This site on the peptidyl-prolyl cis-trans isomerase from Hexamita inflata asks a binder to satisfy several kinds of chemistry at once. Its strands carry aromatic and aliphatic side chains alongside polar ones, while the surrounding loops mix acids and bases with further nonpolar groups. Every structure and every change in binding described here was computed, and none was measured.

Target sequence: MLFSCVLAQQYMKVTHHAVLDIFNLNQPIGQIRIALFGADYPNIVSNFMQLANGPENRQYAYCPFHSIIKNFMIQTGDFQRGDGRGKAILIQEPLETIQRNMPTTYSVAQTDGSQFYIVTGKQNHMKDPVFGHVIEGHYLVNWINEQNVDILNRPLSRIDIGGSRAEPVQEYILRIND

Starting design, a 70-residue minibinder: MARDRVYSYNDLTPEEQKEMIKELAEEGNIDDLEYVAKQYKWLASQDLADAPEYGKLEKFVKKLLKELRR

Structure prediction before any mutation:
Amino acid sequence: MLFSCVLAQQYMKVTHHAVLDIFNLNQPIGQIRIALFGADYPNIVSNFMQLANGPENRQYAYCPFHSIIKNFMIQTGDFQRGDGRGKAILIQEPLETIQRNMPTTYSVAQTDGSQFYIVTGKQNHMKDPVFGHVIEGHYLVNWINEQNVDILNRPLSRIDIGGSRAEPVQEYILRIND
Amino acid sequence: MARDRVYSYNDLTPEEQKEMIKELAEEGNIDDLEYVAKQYKWLASQDLADAPEYGKLEKFVKKLLKELRR
């Protein structure tokens, strides 16, 4: 088991990329690029794509990072409520629930409807579907991870997705190491 | 004056976290207490060194919720 954990490498087929423009207090502070695993998670990625490219009121744009738990995860994507209590999705099909790969730092996982989080620590027992991985903007993910929060894990100053887009890419295999 | 203090949740001791949770309870913030309990439950289920402490904090929040609902 321990030897297996040291040698475990994961290979995931990437079908799409998403870019999130991150703002702090209405100032752009950089971008996060996410590789999306639409072959293993067609429904989650379809829903994510619609929100990443969506029009007003059906979009990830303007979603705050409503929960930051230092060295565990940063969470956003509640387009319905903005506070982590929204569970809406845009597609008719149920979202996949089976975890097909182990979370690592910078894994992107689905939770509560269309909400998603980016892993910022080492995790062995997260059971949410890991449908993506951050491939650019790790410095920005790390900066968000370090921000001060209240007892509800809300950032003390607003950090949000100021804009987003996502597109298909020519499929490739991403090797993920922790 | 104490209510104006800014806390980083990740930098608080369990006792400091209990004090902030007590303040939510004194204000009657049941929805926020339920949210906090859910977060502690999630953390307690992880393979983390601090998971047992989060489990104790979840129980503490649930005790306060029961008192507020009675």

The binder approached mainly with its second helix and the loop after it, with further contacts from its N-terminal loop and first helix. All swaps were made in the binder, each trial starting from the baseline, the best design up to that point.

Trial 1 swapped Gln17 to Ser and Gln39 to Arg. Gln17, in the first helix, grazed the target's Ile151, and Gln39, in the second, hydrogen-bonded to its Ser67. The modelled interaction got weaker. Arg39 kept that bond and reached the target's Gln75 and Ile69, but Ser17 held no lasting contact, and the binder's Tyr9 and Asp47 lost contacts. The longer arginine may have shifted the fit, though neither swap was isolated.

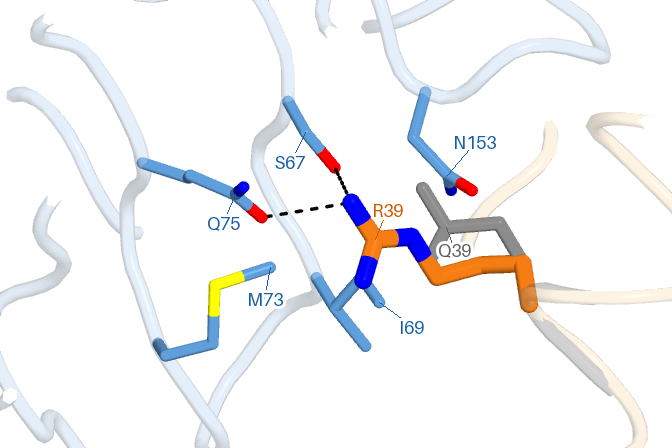
Gln39 to Arg near the target's Ser67, Ile69 and Gln75, with the old side chain gray, the new one orange and target residues blue. Throughout, dashed lines are the polar contacts of just the one model drawn; the description keeps to bonds found in a majority of the models.

Trial 2 swapped Asn10 to Glu and Asp32 to Ile. In the N-terminal loop, Asn10 touched the target's Lys70 and hydrogen-bonded to its backbone. Asp32, on the second helix, formed a salt bridge with the target's Arg85 and lay against Leu152. The variant was a far poorer predicted binder, with no reliable placement. Either loss could have mattered, since glutamate lacks the amide's hydrogen-bond donor and isoleucine cannot pair with arginine.

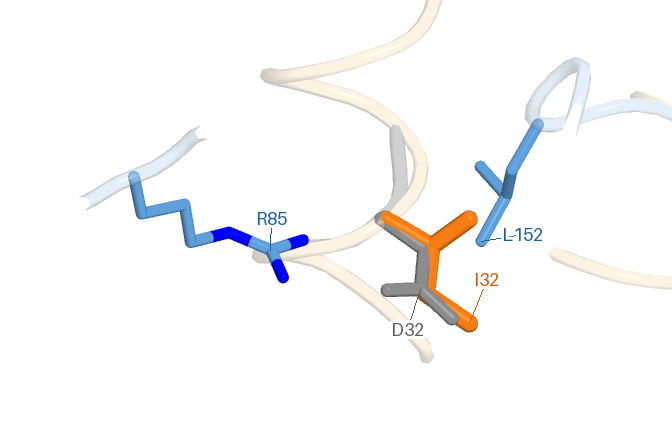
Asp32 to Ile, overlaid on the earlier pose, beside the target's Arg85 and Leu152.

Trial 3 swapped Tyr35 to Lys. This second-helix ring rested on the target's Gly84, Arg85 and Arg154, hydrogen-bonding to the last. By the model, binding became much less likely, and no dependable pose emerged. A flat ring suits the surfaces of glycine and arginine, whereas lysine probably covered less and brought positive charge to an already positive patch.

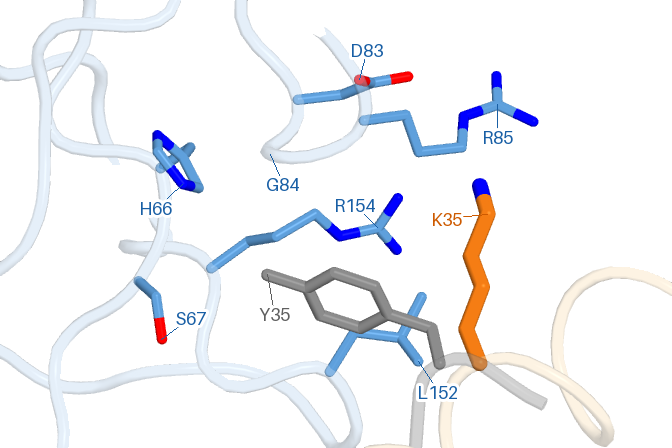
Tyr35 to Lys near the target's Gly84, Arg85 and Arg154.

Trial 4 swapped Tyr9 to Thr and Asp32 to His. Tyr9 leaned from the N-terminal loop onto the target's Ile151 and Asn153, while Asp32 paired with Arg85. Predicted binding fell sharply, and the complex could not be placed with confidence. The smaller threonine, the missing negative charge, or both may have been responsible.

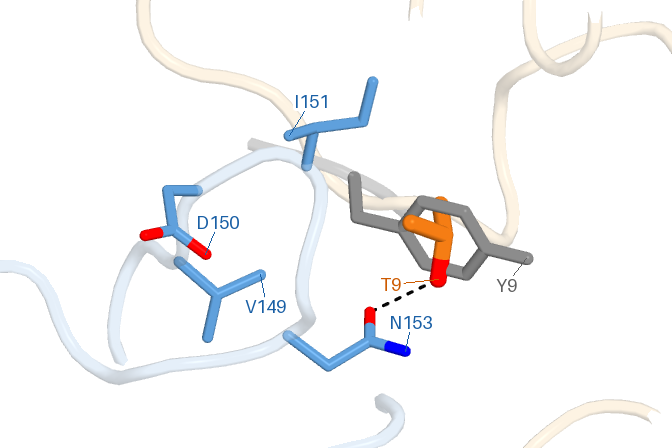
Tyr9 to Thr near the target's Ile151 and Asn153.

Trial 5 swapped Lys38 to Arg and Tyr40 to Phe, both in the second helix. Lys38 made a salt bridge with the target's Asp112, and Tyr40 only brushed Ile151. The modelled interaction stayed about as strong. Arg38 sat near the target's like-charged Lys87 without the salt bridge, and Phe40 had no stable partner. The binder's Tyr9 and Asp47 also shed some packing, so the contacts do not explain the even result.

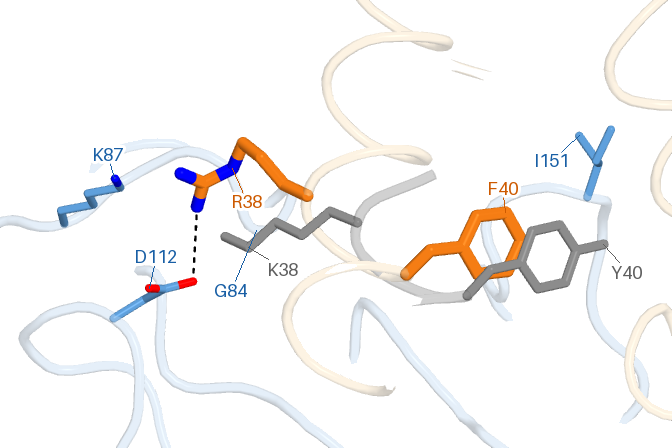
Lys38 to Arg and Tyr40 to Phe, with the target's Lys87, Asp112 and Ile151.

Trial 6 swapped Tyr35 to Asp, replacing the ring that lay across the target's Gly84, Arg85 and Arg154. This gave a much poorer predicted binder. Asp35 formed a salt bridge with Arg85, and the binder's Gln46 reached the target's Met126, but the ring's packing disappeared, as did hydrogen bonds from the binder's Asp31 and Asp47. With both charges now tried here, the ring's broad surface seemed to matter more than charge.

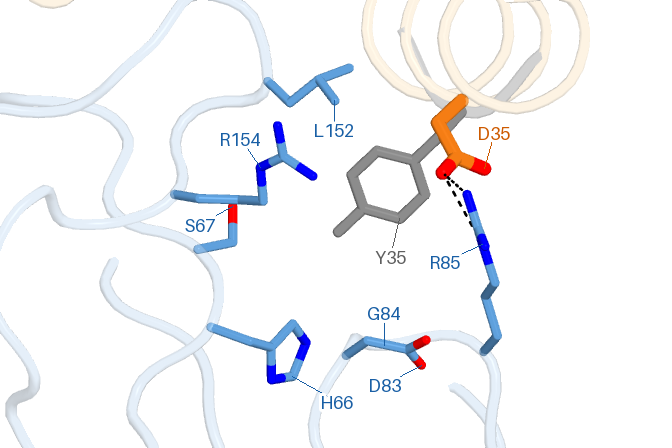
Tyr35 to Asp near the target's Gly84, Arg85 and Arg154.

Trial 7 swapped Asp31 to Asn and Asp32 to Asn. Both second-helix residues engaged the target's Arg85, Asp31 through its backbone and Asp32 through its charge. The variant was far less likely to bind, by the model, and its position was uncertain. Asparagine nearly preserves aspartate's shape, which points to lost negative charge, though not to either position alone.

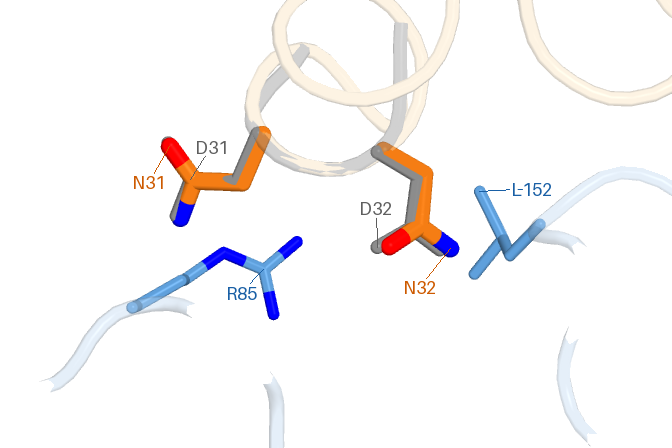
Asp31 to Asn and Asp32 to Asn, overlaid on the earlier pose, beside the target's Arg85 and Leu152.

Trial 8 swapped Ser8 to Asn and Val36 to Leu. Ser8, in the N-terminal loop, skimmed the target's Asn148 and Val149, while Val36, in the second helix, hardly reached Ile151 and Leu152. The modelled interaction got stronger, and both swaps entered the baseline. Asn8 settled against Asn148, and Leu36 against Ile151 and Leu152. The longer side chains plausibly closed gaps, outweighing the loss of Tyr9's contact with the target's Asn153 and Asn10's hydrogen bond to its Lys70.

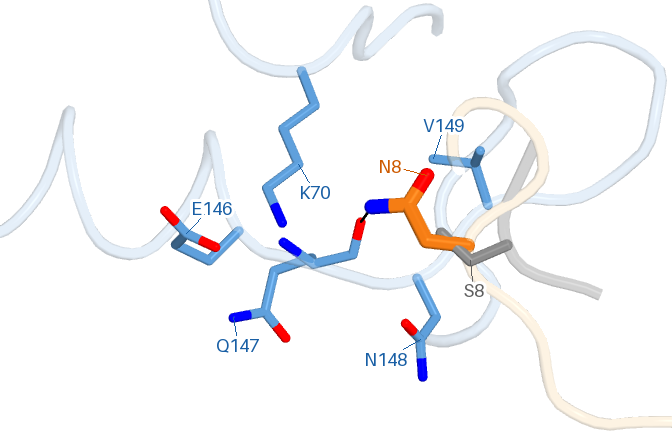
Ser8 to Asn beside the target's Asn148 and Val149.

Trial 9 swapped Asp32 to Gly and Leu36 to Phe. Asp32 held the target's Arg85, and Leu36 lay on Ile151 and Leu152. The result was a far poorer predicted binder that found no convincing pose. Glycine removes the salt bridge and tends to loosen helices, and phenylalanine may have been too bulky, but their effects could not be separated.

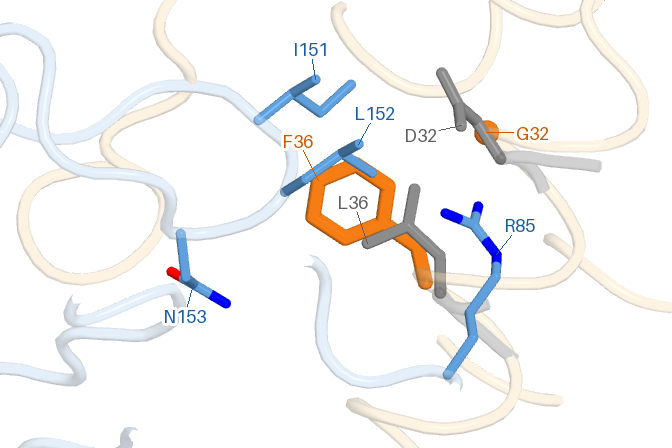
Asp32 to Gly and Leu36 to Phe, overlaid on the earlier pose, with the target's Arg85, Ile151 and Leu152.

Trial 10 swapped Leu36 to Arg, at the same contact with the target's Ile151 and Leu152. By the model, binding became less likely. Arg36 still touched Leu152 and hydrogen-bonded to Asn153 and the Ile151 backbone. The binder's Asn10 gained a hydrogen bond, Gln39 changed partners, and Tyr35 lost its bond to the target's Arg154. The new polar contacts apparently did not repay putting a charge against nonpolar side chains.

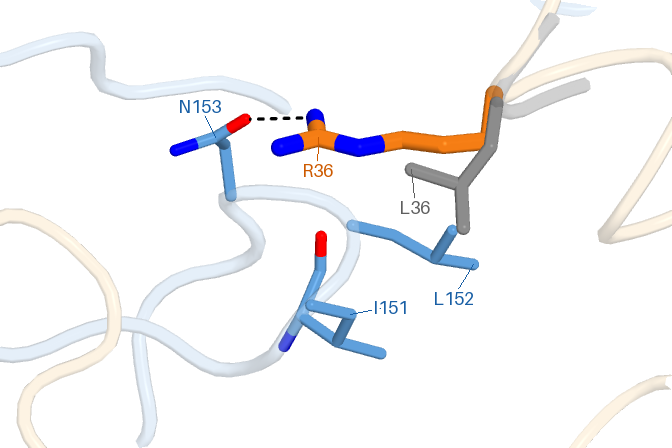
Leu36 to Arg beside the target's Ile151, Leu152 and Asn153.

Trial 11 swapped Leu24 to Phe and Leu43 to Asn. Leu24, in the first helix, met the target's Ile151, and Leu43, in the second, covered Ile69 and Phe72. The modelled interaction got much weaker, leaving no trustworthy pose. An amide is a poor substitute for leucine on a hydrophobic patch, although crowding by Phe24 could also have contributed.

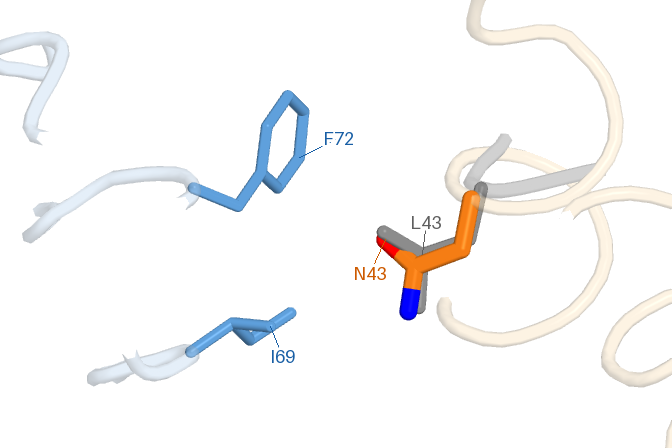
Leu43 to Asn, overlaid on the earlier pose, near the target's Ile69 and Phe72.

Trial 12 swapped Gln39 to Asn and Leu43 to Tyr. In this baseline Gln39 hydrogen-bonded to the target's Ser67 and Asn153, with Leu43 a helical turn away on Ile69 and Phe72. Binding was much less likely, by the model, and the arrangement was unresolved. Asparagine may have been too short to reach its partners, or tyrosine too large for leucine's space.

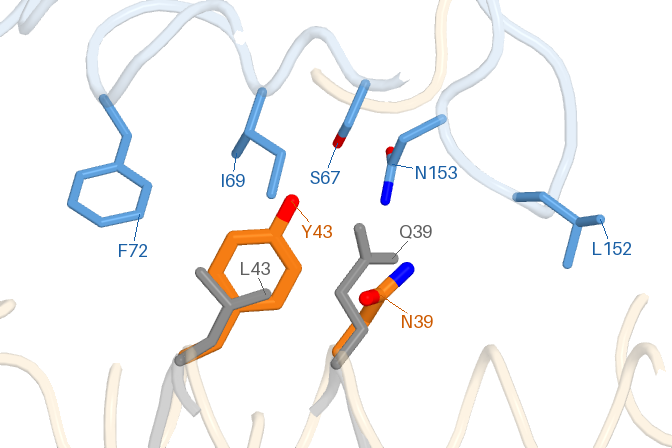
Gln39 to Asn and Leu43 to Tyr, overlaid on the earlier pose, with the target's Ser67, Ile69, Phe72 and Asn153.

Trial 13 swapped Tyr35 to Ile and Leu43 to Asp. Tyr35 now touched the target's Leu152 as well as Gly84, Arg85 and Arg154, and Leu43 still covered Ile69 and Phe72. This variant was a much poorer predicted binder, without a credible pose. Losing the ring fitted the earlier results at position 35, but a charge facing the hydrophobic patch could also explain the drop.

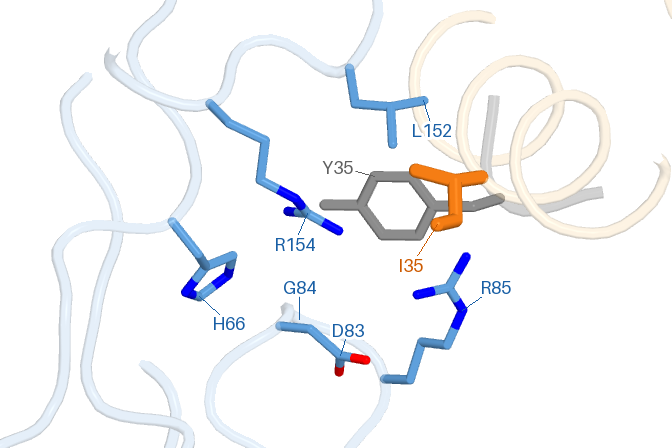
Tyr35 to Ile, overlaid on the earlier pose, near the target's Gly84, Arg85, Leu152 and Arg154.

Trial 14 swapped Leu36 to Met, where leucine rested on the target's Ile151 and Leu152. Predicted binding was essentially unchanged, and leucine stayed in the baseline. Methionine touched the same residues, suggesting that an aliphatic or similarly flexible nonpolar chain of about this size sufficed.

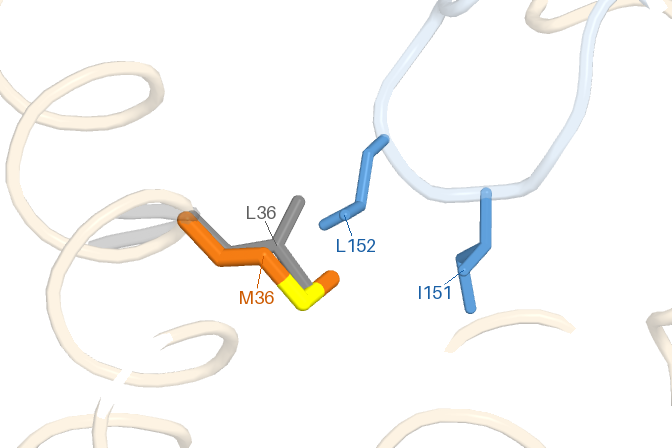
Leu36 to Met beside the target's Ile151 and Leu152.

Trial 15 swapped Met20 to Val, at a first-helix position lying against the target's Ile151. The variant was a better predicted binder and became the baseline. Valine kept the same partner, so the contacts do not explain the gain. A compact, less flexible side chain may simply have fitted more easily.

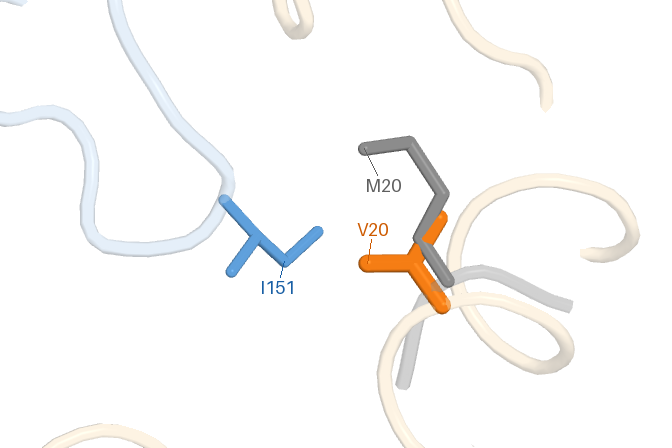
Met20 to Val beside the target's Ile151.

Trial 16 swapped Asp32 to Met and Gln46 to Leu. Asp32 paired with the target's Arg85, and Gln46, in the loop after the second helix, touched Phe72. The modelled interaction became far weaker, with no well-defined pose. Removing the acid at position 32 again accompanied a large loss, though Leu46 may have shared the blame.

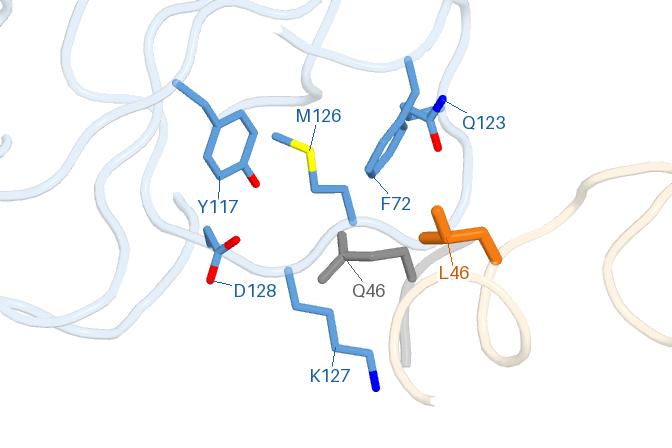
Gln46 to Leu near the target's Phe72 and Lys127.

Trial 17 swapped Asn10 to Gln and Leu24 to Met. By then Asn10 only rested against the target's Lys70, and Leu24 just grazed Ile151. The design became more likely to bind, by the model, and both swaps were kept. Gln10 hydrogen-bonded to the target's Asn153 and the backbones of Ile68 and Lys70, and touched Val149. The binder's Asn8 gained a bond to the Val149 backbone, and Asp47 settled against the target's Asn124. Met24 remained peripheral, so glutamine's extra reach is the likelier explanation, though it was not tested alone.

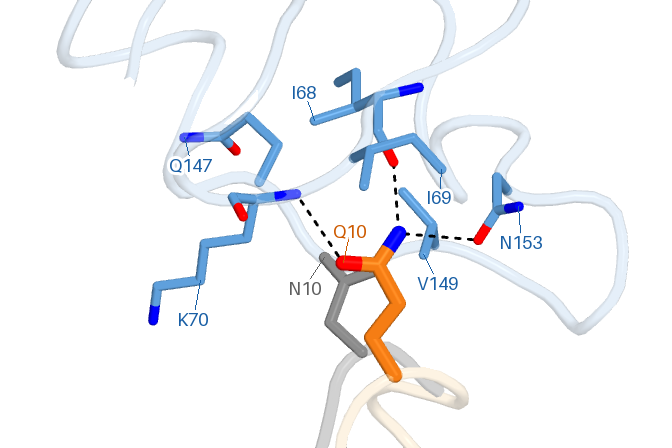
Asn10 to Gln among the target's Ile68, Lys70, Val149 and Asn153.

The best design overall came from trial 17 and carried Ser8 to Asn, Asn10 to Gln, Met20 to Val, Leu24 to Met and Val36 to Leu. It was a far better predicted binder than the start, with a confidently modelled interface.

Final sequence: MARDRVYNYQDLTPEEQKEVIKEMAEEGNIDDLEYLAKQYKWLASQDLADAPEYGKLEKFVKKLLKELRR

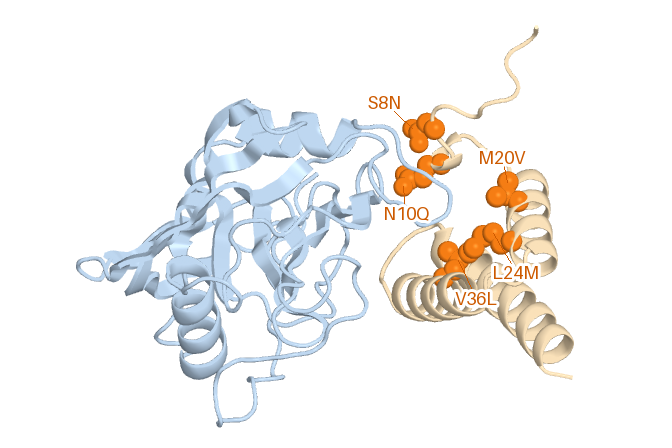
The whole final complex, with the target pale blue, the binder pale orange and the side chains that differ from the start as orange spheres.

For this target, the predictions favor keeping the core of the second helix. The clearest case is Tyr35 over the target's Gly84, Arg85 and Arg154, where single swaps to either charge were very costly. They also favor an acid at position 32 facing the target's Arg85 and leucine at 43 on its Ile69 and Phe72, although those positions only changed alongside others. The binder's Trp42 lay on the target's Phe72, Met73 and Tyr117 and was never varied, while Gln39 supplied hydrogen bonds to Ser67 and Asn153.

Around the target's Ile151 and Leu152, the predictions favor moderate nonpolar side chains, with leucine or methionine at binder position 36 and valine at 20. In the N-terminal loop they favor neutral amides at 8 and 10, flanking Tyr9 and able to reach the target's backbone. They argue against removing the negative charge beside Arg85, placing charged or polar groups on the hydrophobic patches, and giving up close packing for an extra salt bridge or hydrogen bond.